Interviewer: The target is a DUF309 domain-containing protein from Gammaproteobacteria.

Target sequence: MSLLLWDELAALWQSGDFRGVHDWVNERWSRTVQESPDGDADPFARFLQGLAFAALAFHFAEEQNGESAAIFVEDGLEVLSRLPPSYAGIEITPIVDALAELRERLPVTGLGLPIPPVVAGVRALRFSHGSM

Starting minibinder: SYRERQVRRVRTVAANFFIAAHDAGLSRALMKLLVGFARFLKPRADGFTDEEIFDGFSEVYRILLENADDVEEAERRVEAIERRLA

Backbone model:
């Protein structure tokens, strides 16, 4: 995986453009699935899909759409929690923690209250050293 | 496993329709019906082909667009789809 690819992802993520993160990741997920002998079971494809779901969860939460956010929080947690704490050079645990925090906050949407912002805590996509 | 793969198929299709519904400006009440359909379909995914999953979401999406100002009618029609697929 090219360092240039992570630079683009990191820029979208840091700017909070989670719709853009989803679109960027989903295109690469599709290629990985198509090219891998393991298809959608490919570990890298699962990682990309988990990132895409996390991005949609954060996007819908920022749009105050808790119903949509909840489904992607569940999907993102299921996929990403099965990965190691660091995968493909990216720290997974901070993303999982942010999804779990969002999951705890989403019931306020059912009460008609706004979803508190959680996005600031996830804007720094973190990288592990020496991992590609 | 086979069952896990079938659930992933529903998730992938669902994401596309959630994005489309949001971009079309569907109300929270209508988005809840889409959520409900996705949750209905996930445990049943192994009984459907890829085409059937897509067609189910497409039909629900059209119902939501056609009934954007009548949530009760949209709900009745989505429930009818779920009964047909159950």
């Amino acid at each position: 995986m090219s360092l240039l690819l992570w630079d683009e992802l990191a820029a979208l993520w840091q700017s909070g453009d989670f719709r853009g993160v989803h679109d960027w990741v989903n295109e690469r997920w599709s290629r990985t699935v198509q090219e891998s002998p393991d298809g959608d079971a490919d570990p890298f494809a699962r990682f990309l899909q988990g990132l895409a779901f996390a991005a949609l969860a954060f996007h819908f939460a920022e749009e105050q759409n808790g119903e949509s956010a909840a489904i992607f929080v569940e999907d993102g947690l299921e996929v990403l929690s099965r990965l190691p704490p660091s995968y493909a050079g990216i720290e997974i645990t901070p993303i999982v923690d942010a999804l779990a925090e969002l999951r705890e906050r989403l019931p306020v949407t059912g009460l008609g209250l706004p979803i508190p912002p959680v996005v600031a805590g996830v804007r720094a996509l973190r990288f592990s050293h020496g991992s590609m | 496993s086979y069952r896990e793969r079938q659930v992933r198929r529903v998730r992938t299709v669902a994401a596309n329709f959630f994005i489309a519904a949001h971009d079309a400006g569907l109300s929270r009440a209508l988005m809840k019906l889409l959520v409900g359909f996705a949750r209905f379909l996930k445990p049943r995914a192994d009984g459907f082909t890829d085409e059937e999953i897509f067609d189910g979401f497409s039909e629900v999406y059209r119902i939501l667009l056609e009934n954007a100002d009548d949530v009760e009618e949209a709900e009745r029609r989505v429930e009818a789809i779920e009964r047909r697929l159950a």

All structures and outcomes here are computed predictions, not measurements. What does H22K do to the binder?

Designer: The predicted effect is strongly negative. Binder His22, on helix 1, rests against target Phe60 and Glu63, and the lysine variant has no reliable placement. Lysine could complement the glutamate, but probably cannot replace a flat ring against phenylalanine.

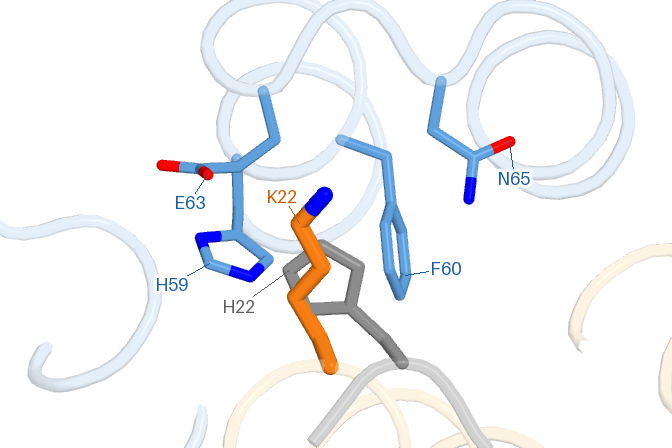
H22K near target His59, Phe60 and Glu63, with the old side chain gray, the new one orange and target residues blue. Only one of the repeated predictions is pictured each time, with dashes for its possible hydrogen bonds; the discussion ignores those that don't recur across predictions.

Interviewer: What about R8E?

Designer: The modelled interaction gets much weaker. Binder Arg8, on helix 1, forms a salt bridge with target Asp40, although it also lies near the positive target Arg46. No dependable pose emerges with glutamate, which may be repelled by Asp40.

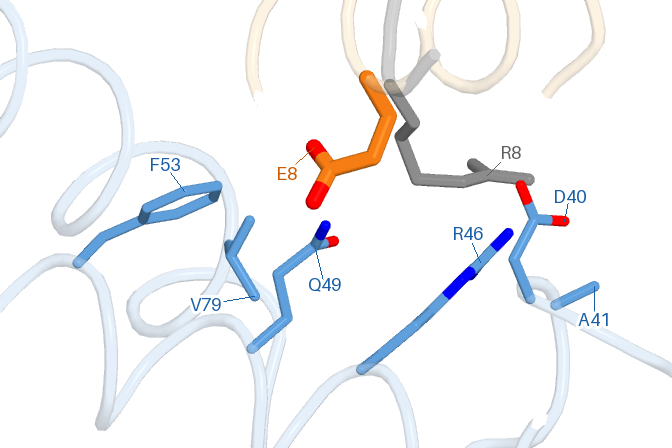
R8E laid onto the earlier design's pose, with target Asp40 and Arg46.

Interviewer: And K32H, on helix 2?

Designer: It has a large negative predicted effect. Binder Lys32 lies against target Glu67 and pairs with its charge. Histidine is shorter and mostly neutral, but its contacts are uncertain, so losing that pairing may not be the cause.

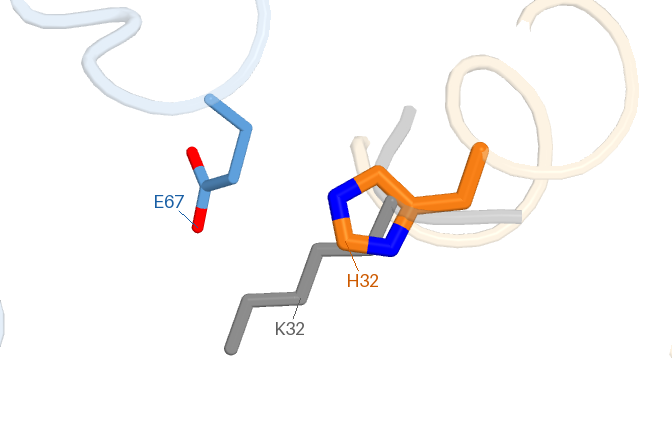
K32H beside target Glu67.

Interviewer: What comes of F18Y?

Designer: The modelled interaction gets weaker. Binder Phe18, on helix 1, sits among target Phe60, Ser68, Ile71 and Phe72. The variant's pose is unclear, but this largely hydrophobic patch may have little room for tyrosine's polar hydroxyl.

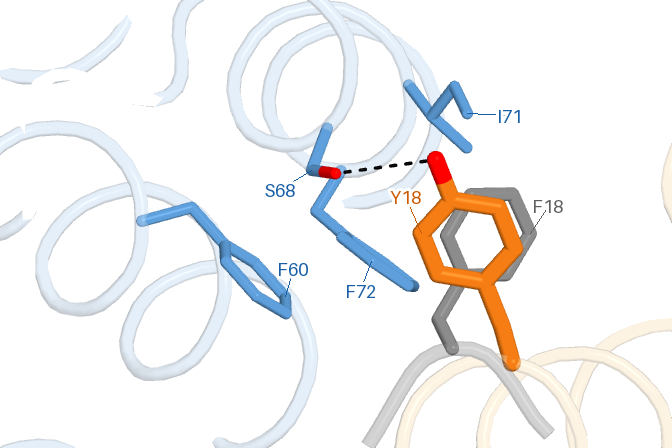
F18Y among target Phe60, Ser68, Ile71 and Phe72.

Interviewer: How does A29P+K32A fare?

Designer: The modelled interaction gets much stronger, and this variant becomes the parent, the design that further changes build on. Binder position 29, on helix 2, has no stable target contact before or after, and binder Ala32 only grazes target Glu67. Binder Arg8 gains contact with target Ala41, while binder Glu4 loses its salt bridge to target Arg82.

These contacts do not explain the gain, and neither change can be credited alone. The Lys32 salt bridge is evidently dispensable in this combination.

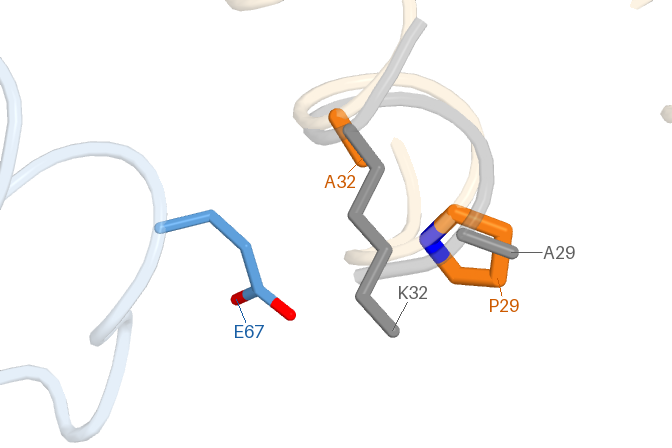
A29P+K32A, with target Glu67.

Interviewer: What does R28E do to this parent?

Designer: It makes the modelled interaction far weaker. In the parent, binder Arg28 on helix 2 pairs with target Glu67. The variant has no clear pose, plausibly because one acid now faces another.

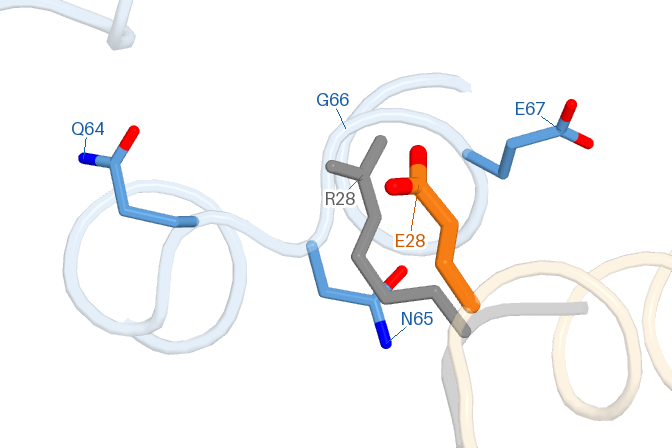
R28E near target Gln64, Asn65 and Glu67.

Interviewer: And R5M+R39N?

Designer: The pair is strongly negative in the prediction. Binder Arg5, on helix 1, only brushes target Asp40, whereas binder Arg39, on helix 2, bridges to target Glu74. Losing that bridge is a reasonable suspect, but the new contacts are unresolved and the changes cannot be separated.

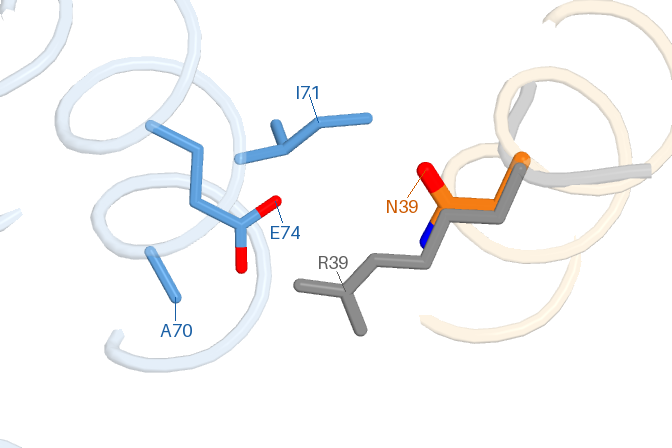
R39N laid onto the earlier design's pose, with target Ile71 and Glu74.

Interviewer: What happens with R11Q+R39Y?

Designer: The modelled interaction weakens sharply. Binder Arg11, on helix 1, lies against target Phe53 and forms salt bridges with target Asp75 and Glu78. The variant cannot be placed reliably. With binder Arg39 also replaced, this acidic stretch of target helix probably lacks enough positive partners.

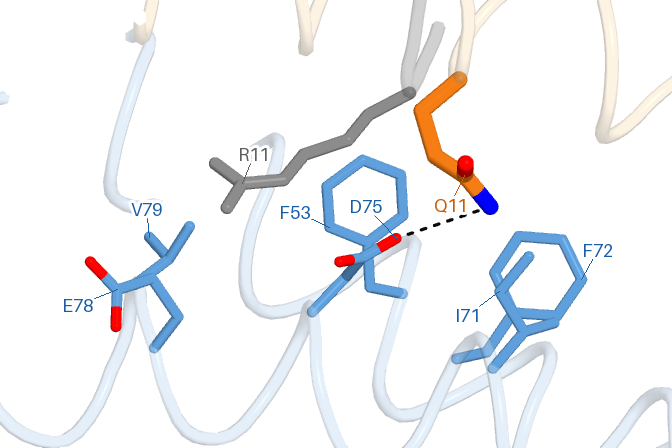
R11Q among target Phe53, Asp75 and Glu78.

Interviewer: What about R8Y?

Designer: The predicted effect is negative, and large. Binder Arg8 touches target Asp40 and Ala41, engaging both the charge and the backbone of Asp40. Tyrosine instead settles against target Arg46, Gln49 and Val79, and that packing apparently cannot replace the hold on the Asp40 loop.

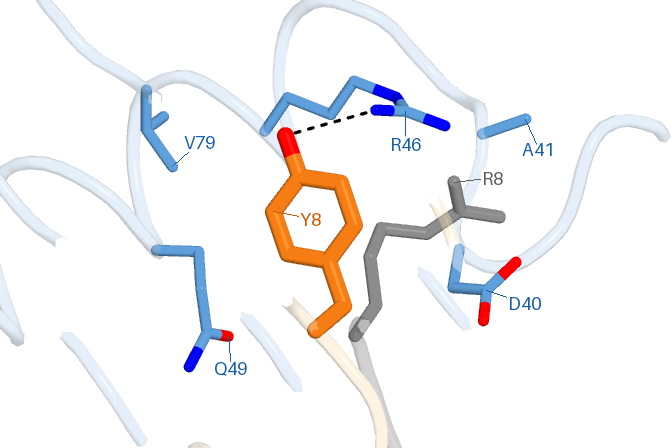
R8Y with target Asp40, Ala41, Arg46, Gln49 and Val79.

Interviewer: How about R5L+R28K?

Designer: A much weaker modelled interaction results, with no trustworthy pose. Lysine keeps the charge that binder Arg28 offers target Glu67, so arginine's reach and broader hydrogen bonding may matter. Leucine at binder position 5 could also contribute, despite Arg5's marginal contact.

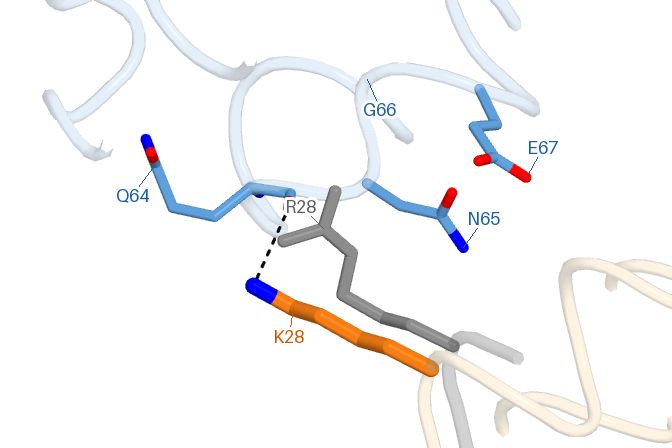
R28K near target Gln64, Asn65 and Glu67.

Interviewer: And R8F+F18W?

Designer: Together they have a strongly negative predicted effect. The variant's placement is uncertain, and either change could be responsible. Tryptophan may crowd the patch around target Phe60 and Phe72 where binder Phe18 sits, and phenylalanine at binder position 8 cannot keep the salt bridge with target Asp40.

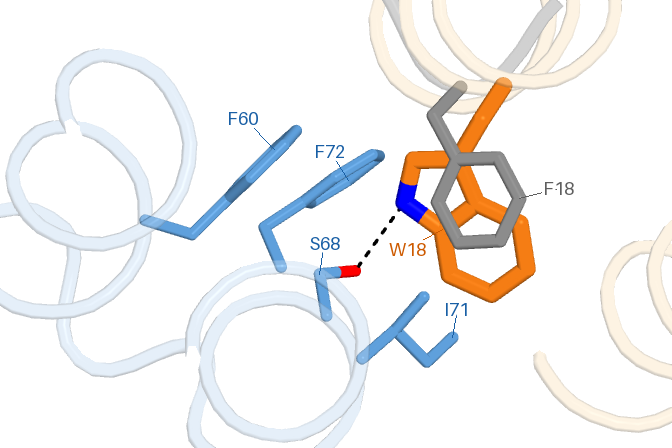
F18W among target Phe60, Ser68, Ile71 and Phe72.

Interviewer: What does F18Y do on the A29P+K32A parent?

Designer: The modelled interaction becomes far weaker. Binder Phe18 occupies the same patch as in the starting design, and tyrosine again leaves the pose unresolved. The added hydroxyl seems poorly tolerated in either background.

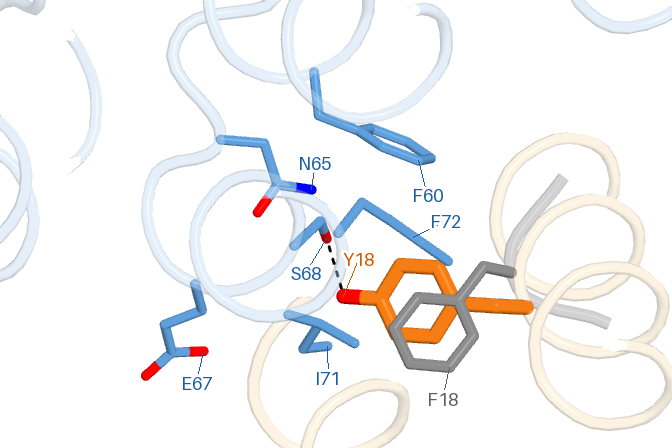
F18Y with target Phe60, Asn65, Glu67, Ser68, Ile71 and Phe72.

Interviewer: And R8E+D23E?

Designer: The predicted effect is heavily negative. Binder Asp23, on helix 1, forms a salt bridge with target Arg19, and glutamate keeps that charge on a longer arm. The new contacts are uncertain. R8E alone is very unfavorable in the starting design, so an acid facing target Asp40 could account for this result, leaving the effect of D23E unknown.

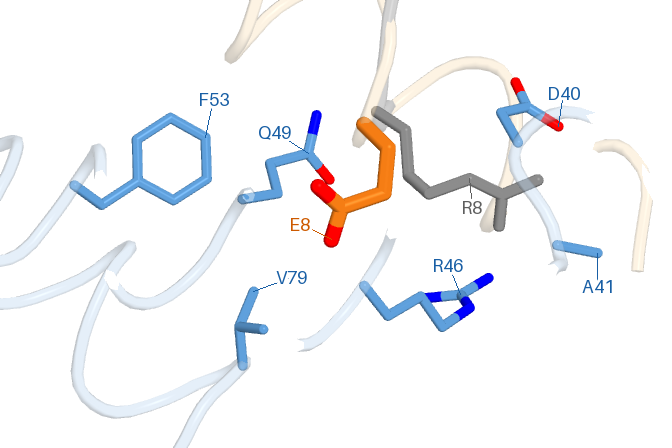
R8E near target Asp40, Ala41 and Arg46.

Interviewer: How does A15Y fare?

Designer: It weakens the modelled interaction greatly. Binder Ala15, on helix 1, tucks its methyl group against target Phe72. With tyrosine there is no convincing pose, probably because the helix lies too close to the target to fit a ring there.

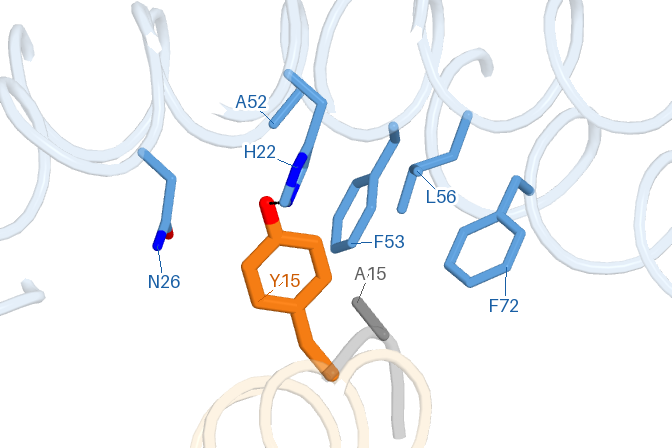
A15Y among target His22, Phe53, Leu56 and Phe72.

Interviewer: What happens with E75R?

Designer: The predicted effect is strongly positive, and E75R joins A29P+K32A in the parent. Binder position 75 is on helix 4 and makes no lasting target contact as either glutamate or arginine, so the contacts do not explain the gain. A more positive binder may suit this acidic site, or the change may help the binder's own fold, but both ideas are conjecture.

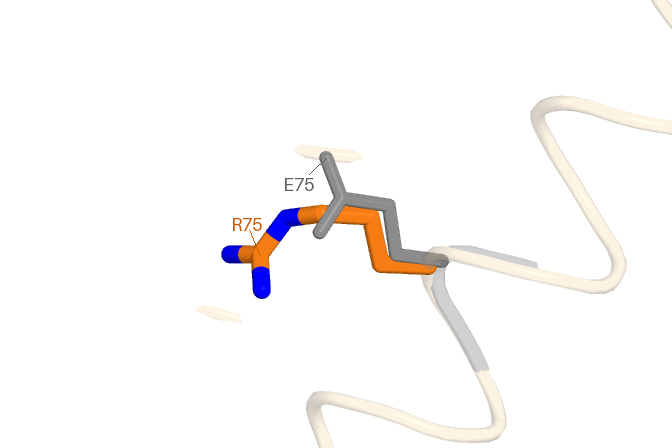
E75R on the binder, with no target residue close enough to be drawn.

Interviewer: What about A15Q+R39N?

Designer: The modelled interaction is far weaker than the parent's. Binder Gln15 still touches target Phe72 and adds a hydrogen bond to target His22, but binder Asn39 gives up the salt bridge to target Glu74 and only skims target Ile71. Elsewhere, binder Glu4 and Arg5 gain salt bridges to target Arg82 and Asp40 respectively, while binder Arg8 loses contact with target Ala41.

The added polar contacts apparently do not make up for extra bulk at position 15, the lost charge at position 39, or both.

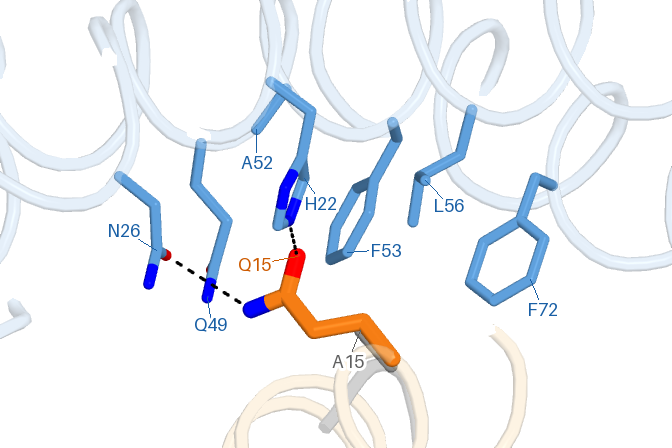
A15Q among target His22, Phe53, Leu56 and Phe72.

Interviewer: And F18I?

Designer: The modelled interaction gets stronger, and the change is kept. Binder Ile18 stays against target Phe60 and Phe72 but no longer reaches Ser68 or Ile71. Binder Val35 now meets those two target residues, and binder Ala32 rests against target Glu67. The smaller hydrophobic side chain may let helix 2 settle closer, which would also fit the poorer predictions for variants with larger rings here.

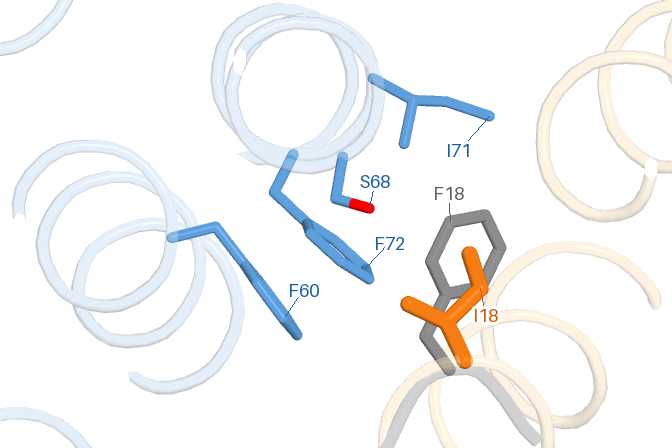
F18I among target Phe60, Ser68, Ile71 and Phe72.

Interviewer: Which design ranks best overall?

Designer: The one carrying F18I+A29P+K32A+E75R, whose modelled interaction is much stronger than the starting design's and whose interface is predicted with confidence.

Final sequence: SYRERQVRRVRTVAANFIIAAHDAGLSRPLMALLVGFARFLKPRADGFTDEEIFDGFSEVYRILLENADDVEEARRRVEAIERRLA

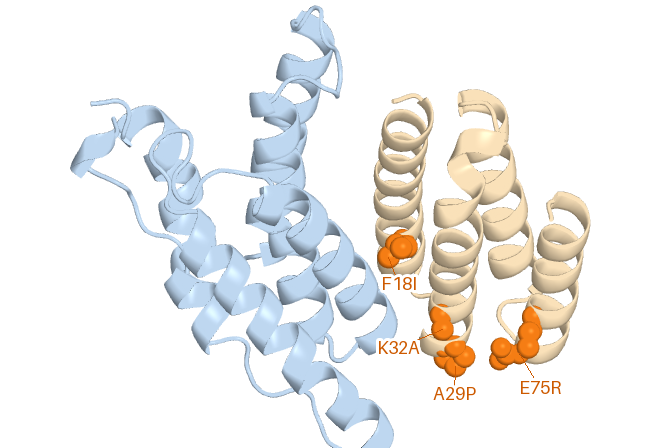
The whole final complex, with the target pale blue, the binder pale orange and the side chains that differ from the start as orange spheres.

Interviewer: What does this target want from a binder?

Designer: The predictions favor a compact hydrophobic center bordered by positive charge. On binder helix 1, they favor small Ala15 against target Phe72, isoleucine over an aromatic residue at position 18, and the His22 ring against target Phe60 and Glu63. Binder Thr12, Ile19, Met31 and Val35 add packing, though no variant tests them.

Around that center, long basic side chains meet the target's acids: binder Arg8 pairs with target Asp40, binder Arg11 and Lys42 with target Asp75, and binder Arg39 with target Glu74. In the final design, binder Arg28 hydrogen bonds to the target backbone at Glu63 and Gln64, and binder Asp23 supplies an acid for target Arg19. The predictions also favor binder Pro29 together with Ala32, and Arg75 away from the interface, for reasons the contacts leave open.

They disfavor acids at binder positions 8 and 28, tyrosine at 8, 15 or 18, lysine at 22 and histidine at 32. Every variant that replaces binder Arg11 or Arg39 also ranks far lower, although those changes appear only alongside others.